The target is the RRM domain of human polyadenylate-binding protein 5: GNIFIKNLDKSIDNRALFYLFSAFGNILSCKVVCDDNGSKGYAYVHFDSLAAANRAIWHMNGVRLNNRQVYVGRFKF

The starting binder is a nanobody: QLQLVESGGGLVQAGGSMRLSCAASRNISGYSMGWHRQAPGKQRELVAKILIGGTYEADSVKGRFTISRDNTKNTVYLQMNSLKVEDTAVYYCAARYYSGDQPYWGQGTQVTVSS

Computed backbone of the complex, before any changes:
Amino acid sequence: GNIFIKNLDKSIDNRALFYLFSAFGNILSCKVVCDDNGSKGYAYVHFDSLAAANRAIWHMNGVRLNNRQVYVGRFKF
Amino acid sequence: QLQLVESGGGLVQAGGSMRLSCAASRNISGYSMGWHRQAPGKQRELVAKILIGGTYEADSVKGRFTISRDNTKNTVYLQMNSLKVEDTAVYYCAARYYSGDQPYWGQGTQVTVSS
């Protein structure tokens, strides 16, 4: 199961993202999208199951992380 | 199983403050903890949630309600300030383990805000 995270505080890097989202299940891969100036404020997490992705969305969507309200949802094209 | 017991509800005048508590029967560090409310004739709605790394507060209570937790006491709090008549509801504590799918609910505590 793949999820998309938006409005992510720029101080949150791949390590922090992995730590936070690993609570919901086994992560196959995760990536904070960056450019030459650092984080672009969005990220992807790929869990090994749909259930883990659903838990991550339920727990994290709308949560204020580092004073920014994140969007967490299913990743689709 | 995890048991949740709410307390601190009652009658309060509009503009007043109240603090709700939710005591858990075991360690809550692995749980997302939240407060929901249900007014007469309305659907139960999420009011505030606290979990690893962050909090959530519904738009209707943002700036007025603050959720917090004390893991050493296995207790979650909802501090409610600037109360309005529309905040009148039964308030329920809820818990969901991060890697689990089953929610746990308390029995509820009544909050009544009078004008």
């Amino acid at each position: 199961g793949n999820i998309f995270i938006k409005n992510l505080d720029k101080s949150i890097d791949n390590r922090a993202l992995f730590y936070l989202f690993s609570a919901f299940g086994n992560i196959l891969s995760c990536k904070v999208v960056c450019d030459d100036n650092g984080s672009k404020g969005y990220a992807y997490v790929h869990f090994d199951s749909l259930a883990a992705a659903n838990r991550a969305i339920w727990h994290m969507n709308g949560v204020r992380l580092n004073n920014r309200q994140v969007y967490v949802g299913r990743f689709k094209f | 199983q995890l048991q949740l017991v709410e307390s601190g509800g009652g009658l309060v005048q509009a503009g007043g403050s109240m603090r709700l508590s939710c005591a858990a029967s075991r360690n809550i560090s692995g749980y997302s903890m939240g407060w929901h409310r249900q007014a007469p004739g309305k659907q139960r709605e999420l009011v505030a949630k606290i979990l690893i790394g962050g909090t959530y507060e519904a738009d209707s209570v943002k700036g007025r309600f603050t959720i917090s937790r004390d893991n050493t006491k296995n207790t979650v709090y909802l501090q409610m300030n600037s109360l309005k008549v529309e905040d009148t509801a039964v308030y329920y504590c809820a818990a969901r383990y991060y890697s689990g799918d089953q929610p746990y609910w308390g029995q509820g505590t009544q909050v009544t805000v009078s004008s």

The target site joins helical residues (Leu20, Ala23, Phe24, Arg55, Trp58, His59, Met60) to a strand running from Gly62 to Leu65. Numbering is sequential along each chain, with no antibody scheme. All structures, and every verdict on binding, are computed rather than measured. Each variant is made from the parent sequence, the best binder so far, and compared with it.

Problem: Binder Tyr98 in CDR3 rests on target Ala23, Phe24 and His59, while Gly100 grazes target Arg55. What do Tyr98→Leu and Gly100→Arg do?

Solution: The pair is predicted to be harmless but no real gain, so the parent sequence stays. Leucine keeps tyrosine's partners and adds a backbone hydrogen bond to target Arg55, which Arg100 only brushes.

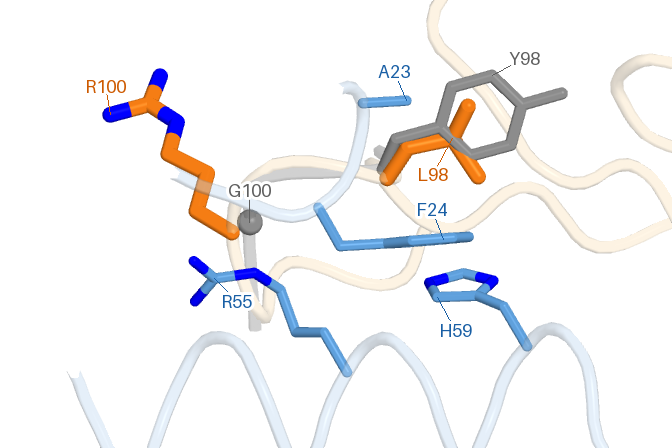
Tyr98→Leu and Gly100→Arg by target Ala23, Phe24, Arg55 and His59, with old side chains gray, new ones orange and target residues blue. In every panel, a dashed line is a polar contact in that particular model; the text counts only contacts that most of the models share.

Problem: Gly53 in CDR2 skims target Leu20, Arg64 and Leu65. How does Gly53→Phe fare with Gly100→Glu, near target Arg55?

Solution: This variant is predicted to impair binding severely and is dropped. It has no reliable placement on the target; perhaps the ring crowds the loop.

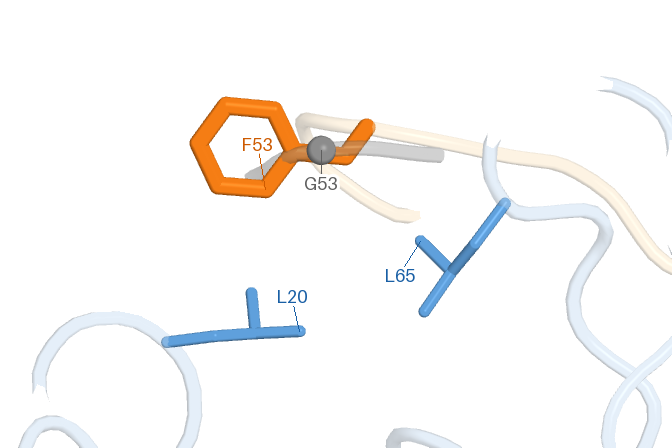
Gly53→Phe beside target Leu20 and Leu65.

Problem: Gly54 grazes the target strand, Tyr56 covers target Gly62 and Val63, and Arg96 lies against target Trp58 and His59. What follows from Gly54→Ala, Tyr56→Trp and Arg96→Ser?

Solution: By the model, binding is far less likely. No trustworthy structure emerges to show which change is responsible.

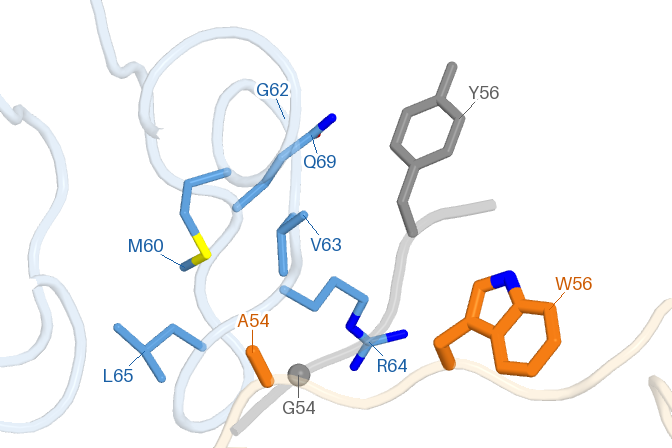
Gly54→Ala and Tyr56→Trp along target Gly62 to Leu65.

Problem: Leu51 contacts target His59, Met60 and Val63, and Ser99 brushes target Ala23 and Arg55. What if Leu51→Val and Ser99→Ala join Gly53→Asp and Gly54→Ala beside the strand?

Solution: Predicted binding is about level, and the parent sequence stands. Ala54 settles against target Val63 and Leu65, possibly offsetting losses: Val51 leaves target Val63, and Tyr98 leaves target His59. Asp53 and Ala99 make little or no contact.

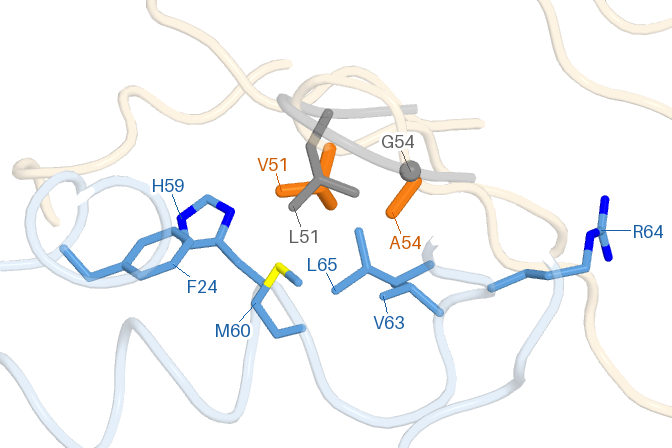
Leu51→Val and Gly54→Ala near target His59, Met60, Val63 and Leu65.

Problem: Ser32 in CDR1 and Leu51 both meet target His59, Thr55 pairs backbone to backbone with target Arg64, and Tyr56 covers the strand. What comes of Ser32→Leu, Leu51→Asn, Thr55→Phe and Tyr56→Thr?

Solution: The set is predicted to be very harmful, leaving no dependable complex. Polar replacements at 51 and 56 may strip hydrophobic cover from target Val63.

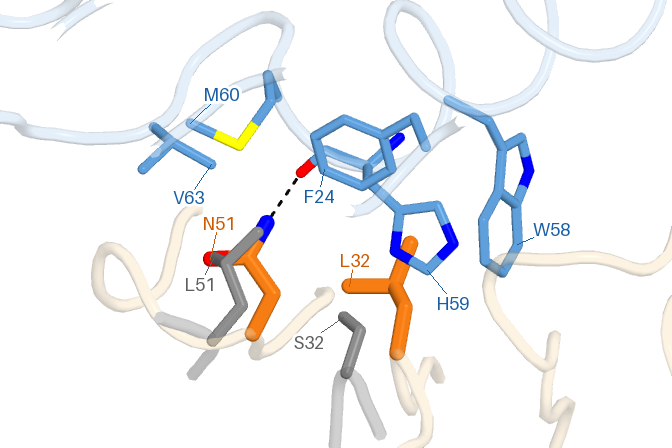
Leu51→Asn and Ser32→Leu near target Trp58, His59, Met60 and Val63.

Problem: Met33 has no stable target contact, Ile52 skims target Tyr19 and Leu20, Tyr56 lies on the strand, and Tyr97 grazes target His59. How about Met33→Val, Ile52→Phe, Tyr56→Trp and Tyr97→Ser?

Solution: Together they are predicted to improve binding, and this becomes the parent sequence. Phe52 nestles among target Leu20, Ala23, Phe24 and Met60, Trp56 keeps the strand contacts, and Val33 stays clear. Ser97 and Tyr98 gain backbone hydrogen bonds to target His59 and Arg55, respectively. Filling the hydrophobic patch with a ring plausibly helps, though no variant isolates it.

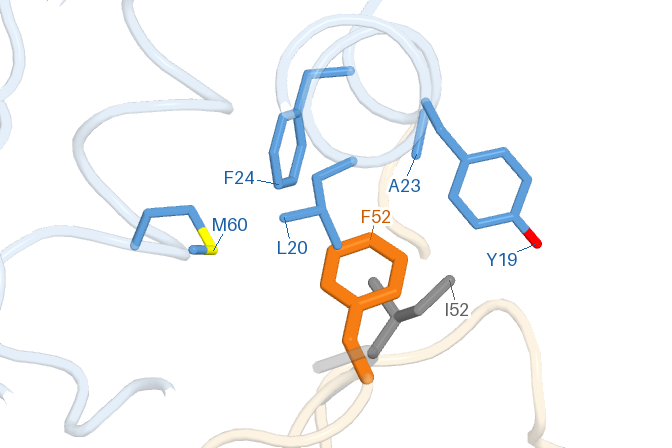
Ile52→Phe among target Tyr19, Leu20, Ala23, Phe24 and Met60.

Problem: Leu51 and Arg96 both press on target His59, while Gly53 and Ser99 touch the site only lightly. What is the effect of Leu51→Tyr, Gly53→Ile, Arg96→Glu and Ser99→Thr?

Solution: The model makes this variant far less likely to bind and cannot place it reliably. Added bulk in CDR2 or the reversed charge at 96 could be responsible.

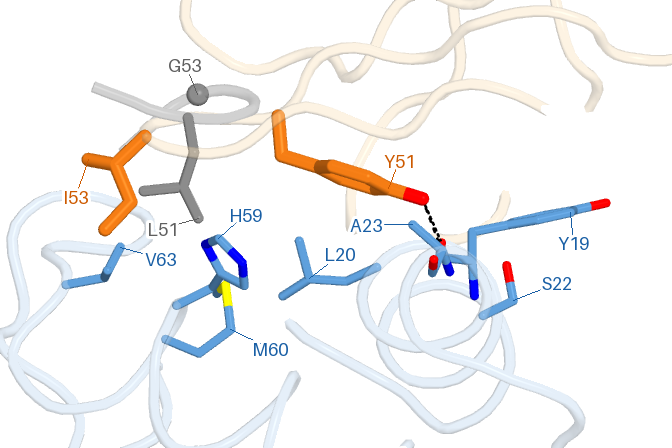
Leu51→Tyr and Gly53→Ile near target Leu20, His59, Met60 and Val63.

Problem: Gly53 and Trp56 face the target strand, Arg96 meets target Trp58 and His59, and Tyr98 spans the helices. What happens with Gly53→Leu, Trp56→Tyr, Arg96→Ser and Tyr98→Leu?

Solution: These changes are predicted to impair binding. Tyr56 and Leu98 preserve their contacts, but Ser96 loses target His59. Leu53 reaches target Leu20 while Phe52 loses target Phe24 and Met60, suggesting that the leucine displaces its neighbor.

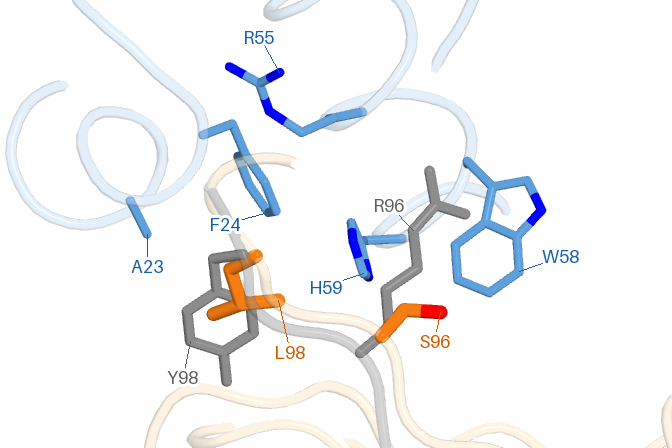
Tyr98→Leu and Arg96→Ser by target Phe24, Arg55, Trp58 and His59.

Problem: Gly54 skims target Val63, Arg64 and Leu65, and Tyr98 rests on target Ala23, Phe24 and His59. How do Gly54→Ala and Tyr98→Leu perform together?

Solution: The pair is predicted to be very harmful, with no credible bound arrangement. Both changes appeared in harmless variants earlier, and the contacts do not explain the difference.

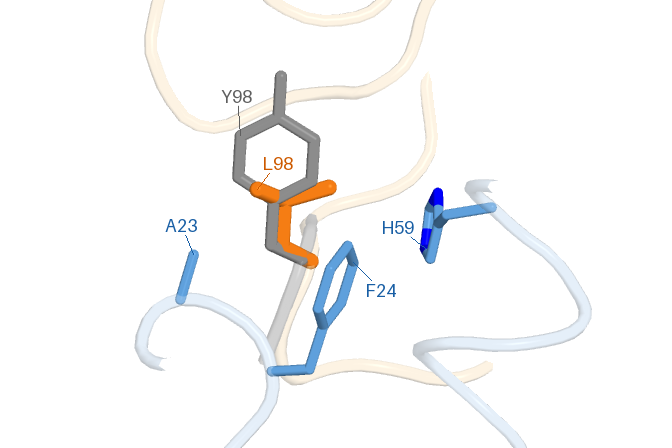
Tyr98→Leu against target Ala23, Phe24 and His59.

Problem: What if that same Tyr98→Leu comes with Arg96→Thr, shortening the side chain that lies on target Trp58 and His59?

Solution: Binding is less likely, by the model. Thr96 retains only target His59, Ser97 loses its hydrogen bond, and binder Asp101 loses its salt bridge to target Arg55. These losses may outweigh relief of the repulsion between binder Lys62 and target Arg64.

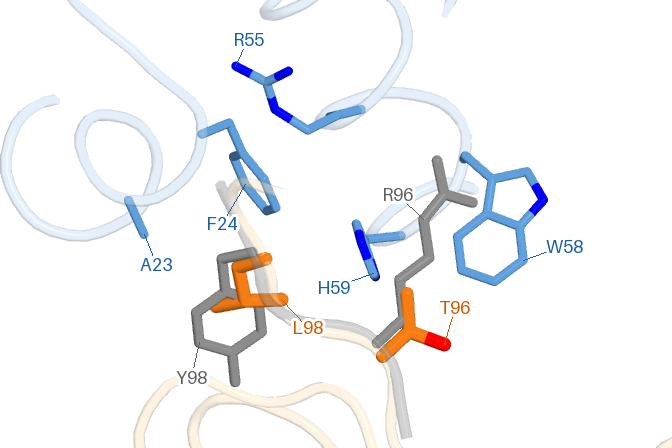
Tyr98→Leu and Arg96→Thr by target Phe24, Arg55, Trp58 and His59.

Problem: Lys49 hydrogen-bonds to the backbone of target Trp58 and His59. What does Lys49→Leu do alongside Leu51→Val over target Met60, Gly53→Leu by the strand and Tyr98→Ser over target Phe24?

Solution: A large impairment of binding is predicted, and the structure is uncertain. Leucine cannot supply lysine's side-chain hydrogen bonds and serine offers little hydrophobic surface, so either may matter.

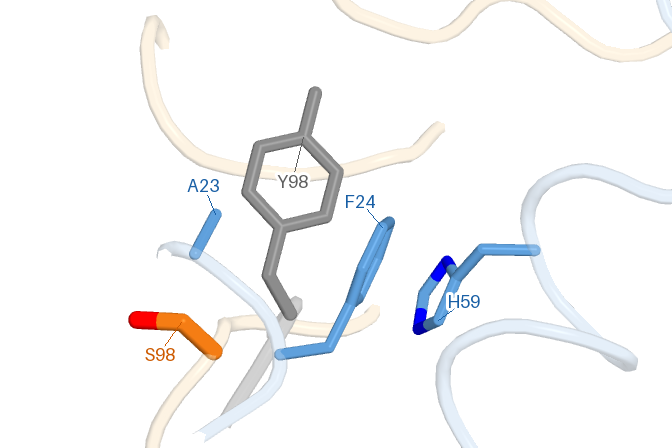
Tyr98→Ser, overlaid on the parent's pose, by target Ala23, Phe24 and His59.

Problem: Gly54 lightly touches the target strand, as Ser99 does target Ala23 and Arg55. Where do Gly54→Asp and Ser99→Gly lead?

Solution: They are predicted to be strongly harmful, yielding no convincing complex. Aspartate may sit poorly beside nonpolar target Val63 and Leu65, and glycine may loosen CDR3.

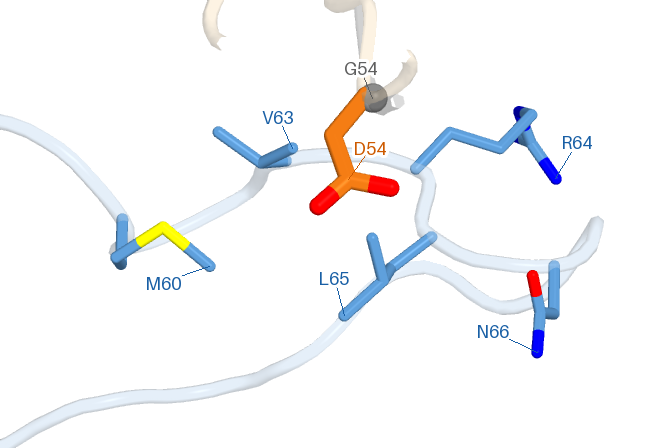
Gly54→Asp, overlaid on the parent's pose, by target Val63, Arg64 and Leu65.

Problem: Leu51 contacts target His59, Met60 and Val63. What happens when Leu51→Val accompanies Arg96→Thr and Tyr98→Leu on the target helices?

Solution: The trio is predicted to improve binding and is carried forward. Val51 keeps target Met60 and Val63 but releases His59, Thr96 meets both target Trp58 and His59, and Leu98 retains tyrosine's contacts. Binder Ser32 gains a hydrogen bond to target His59 and binder Glu57 a salt bridge to target Arg64, although Asp101 loses its bridge. The other two changes were unfavorable without Val51, so valine makes the difference here, perhaps by freeing room around His59.

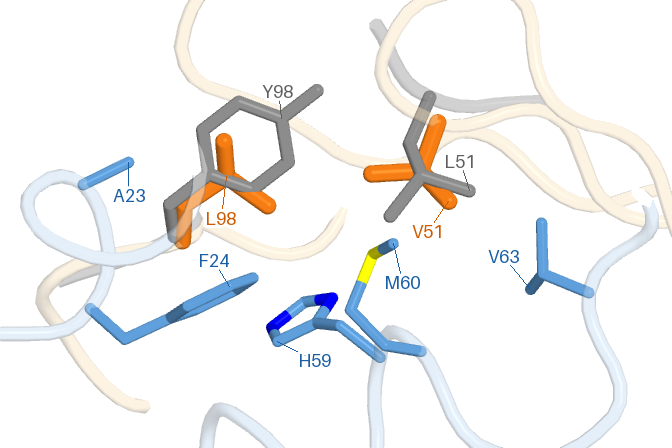
Tyr98→Leu and Leu51→Val by target Phe24, His59, Met60 and Val63.

Problem: Ile28 has no lasting target contact, Gly54 grazes the strand, and Gly100 brushes target Arg55. What results from Ile28→Thr, Gly54→Ala and Gly100→Arg?

Solution: The changes are predicted to be neutral and are not kept. Ala54 meets target Val63 and Leu65, and Ser99 and Asp101 engage target Arg55. Contacts lost by binder Val51, Thr96 and Ser97 may cancel those gains.

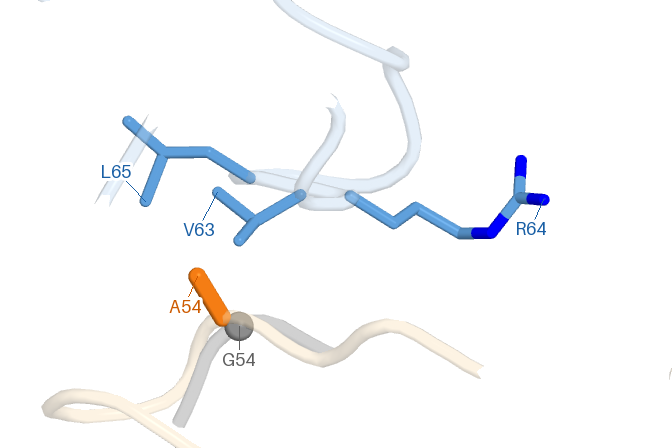
Gly54→Ala beside target Val63, Arg64 and Leu65.

Problem: Gly53 now lacks a steady partner, and Gly100 still skims target Arg55. How do Gly53→Asp and Gly100→Arg fare?

Solution: This variant is more likely to bind, by the model, and becomes the parent sequence. Asp53 grazes target Arg64 and Leu65, and Arg100 remains peripheral. Ser99 gains a backbone hydrogen bond to target Arg55, while Trp56 loses target Gly62. Binder Lys62 no longer sits near Arg64, so a better local charge balance may contribute.

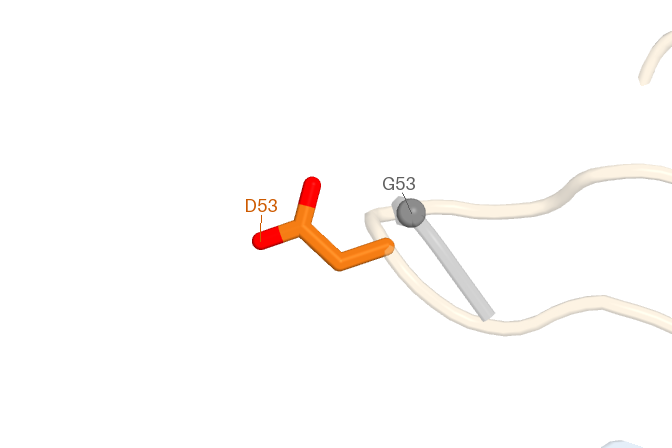
Gly53→Asp, with no target residue near enough to draw.

Problem: Neither Glu57 nor Pro103 touches the target consistently in this parent sequence. What do Glu57→Tyr and Pro103→Thr bring?

Solution: They are predicted to be helpful and are kept. Neither new residue holds a target contact, but Trp56 regains target Gly62 and Asp101 its salt bridge to target Arg55. Ser32 loses its packing against target His59 while keeping the hydrogen bond. The effect is presumably indirect, through loop shape.

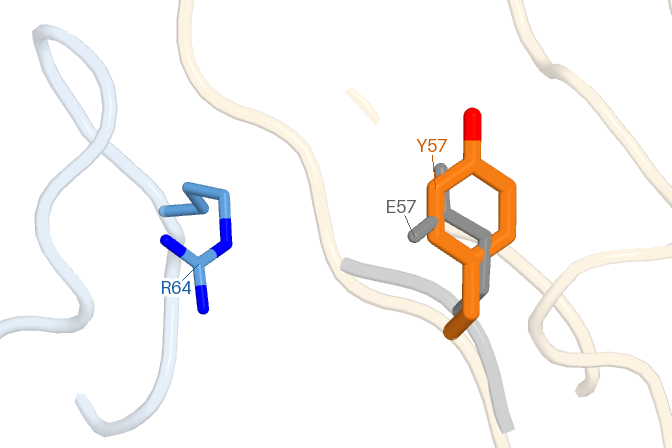
Glu57→Tyr near target Arg64.

That variant is the best overall, predicted to bind far better than the starting nanobody: QLQLVESGGGLVQAGGSMRLSCAASRNISGYSVGWHRQAPGKQRELVAKIVFDGTWYADSVKGRFTISRDNTKNTVYLQMNSLKVEDTAVYYCAATSLSRDQTYWGQGTQVTVSS

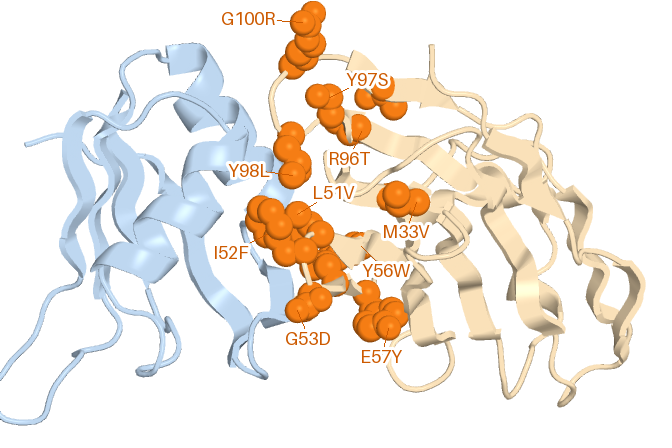
The final complex, with the target pale blue, the binder pale orange and side chains that differ from the start as orange spheres.

The predictions favor hydrophobic cover across the site: phenylalanine at binder position 52 on target Leu20, Ala23, Phe24 and Met60, a compact valine at 51, an aromatic ring at 56 over the strand, and leucine or tyrosine at 98 on the helices. Threonine at 96 suits target Trp58 and His59 when Val51 accompanies it.

Polar anchors complete the modelled interface. Binder Lys49, Ser32 and Ser97 hydrogen-bond to target His59, and binder Thr55 pairs with the backbone of target Arg64. Target Arg55 receives backbone hydrogen bonds from Leu98 and Ser99 and a salt bridge from Asp101.

The predictions disfavor variants with bulky hydrophobic residues at 53, aspartate at 54, asparagine or tyrosine at 51, or loss of Lys49, and they tolerate alanine at 54 only in variants carrying Val51. Each of these was tested alongside other changes, so the cautions apply most firmly to the combinations.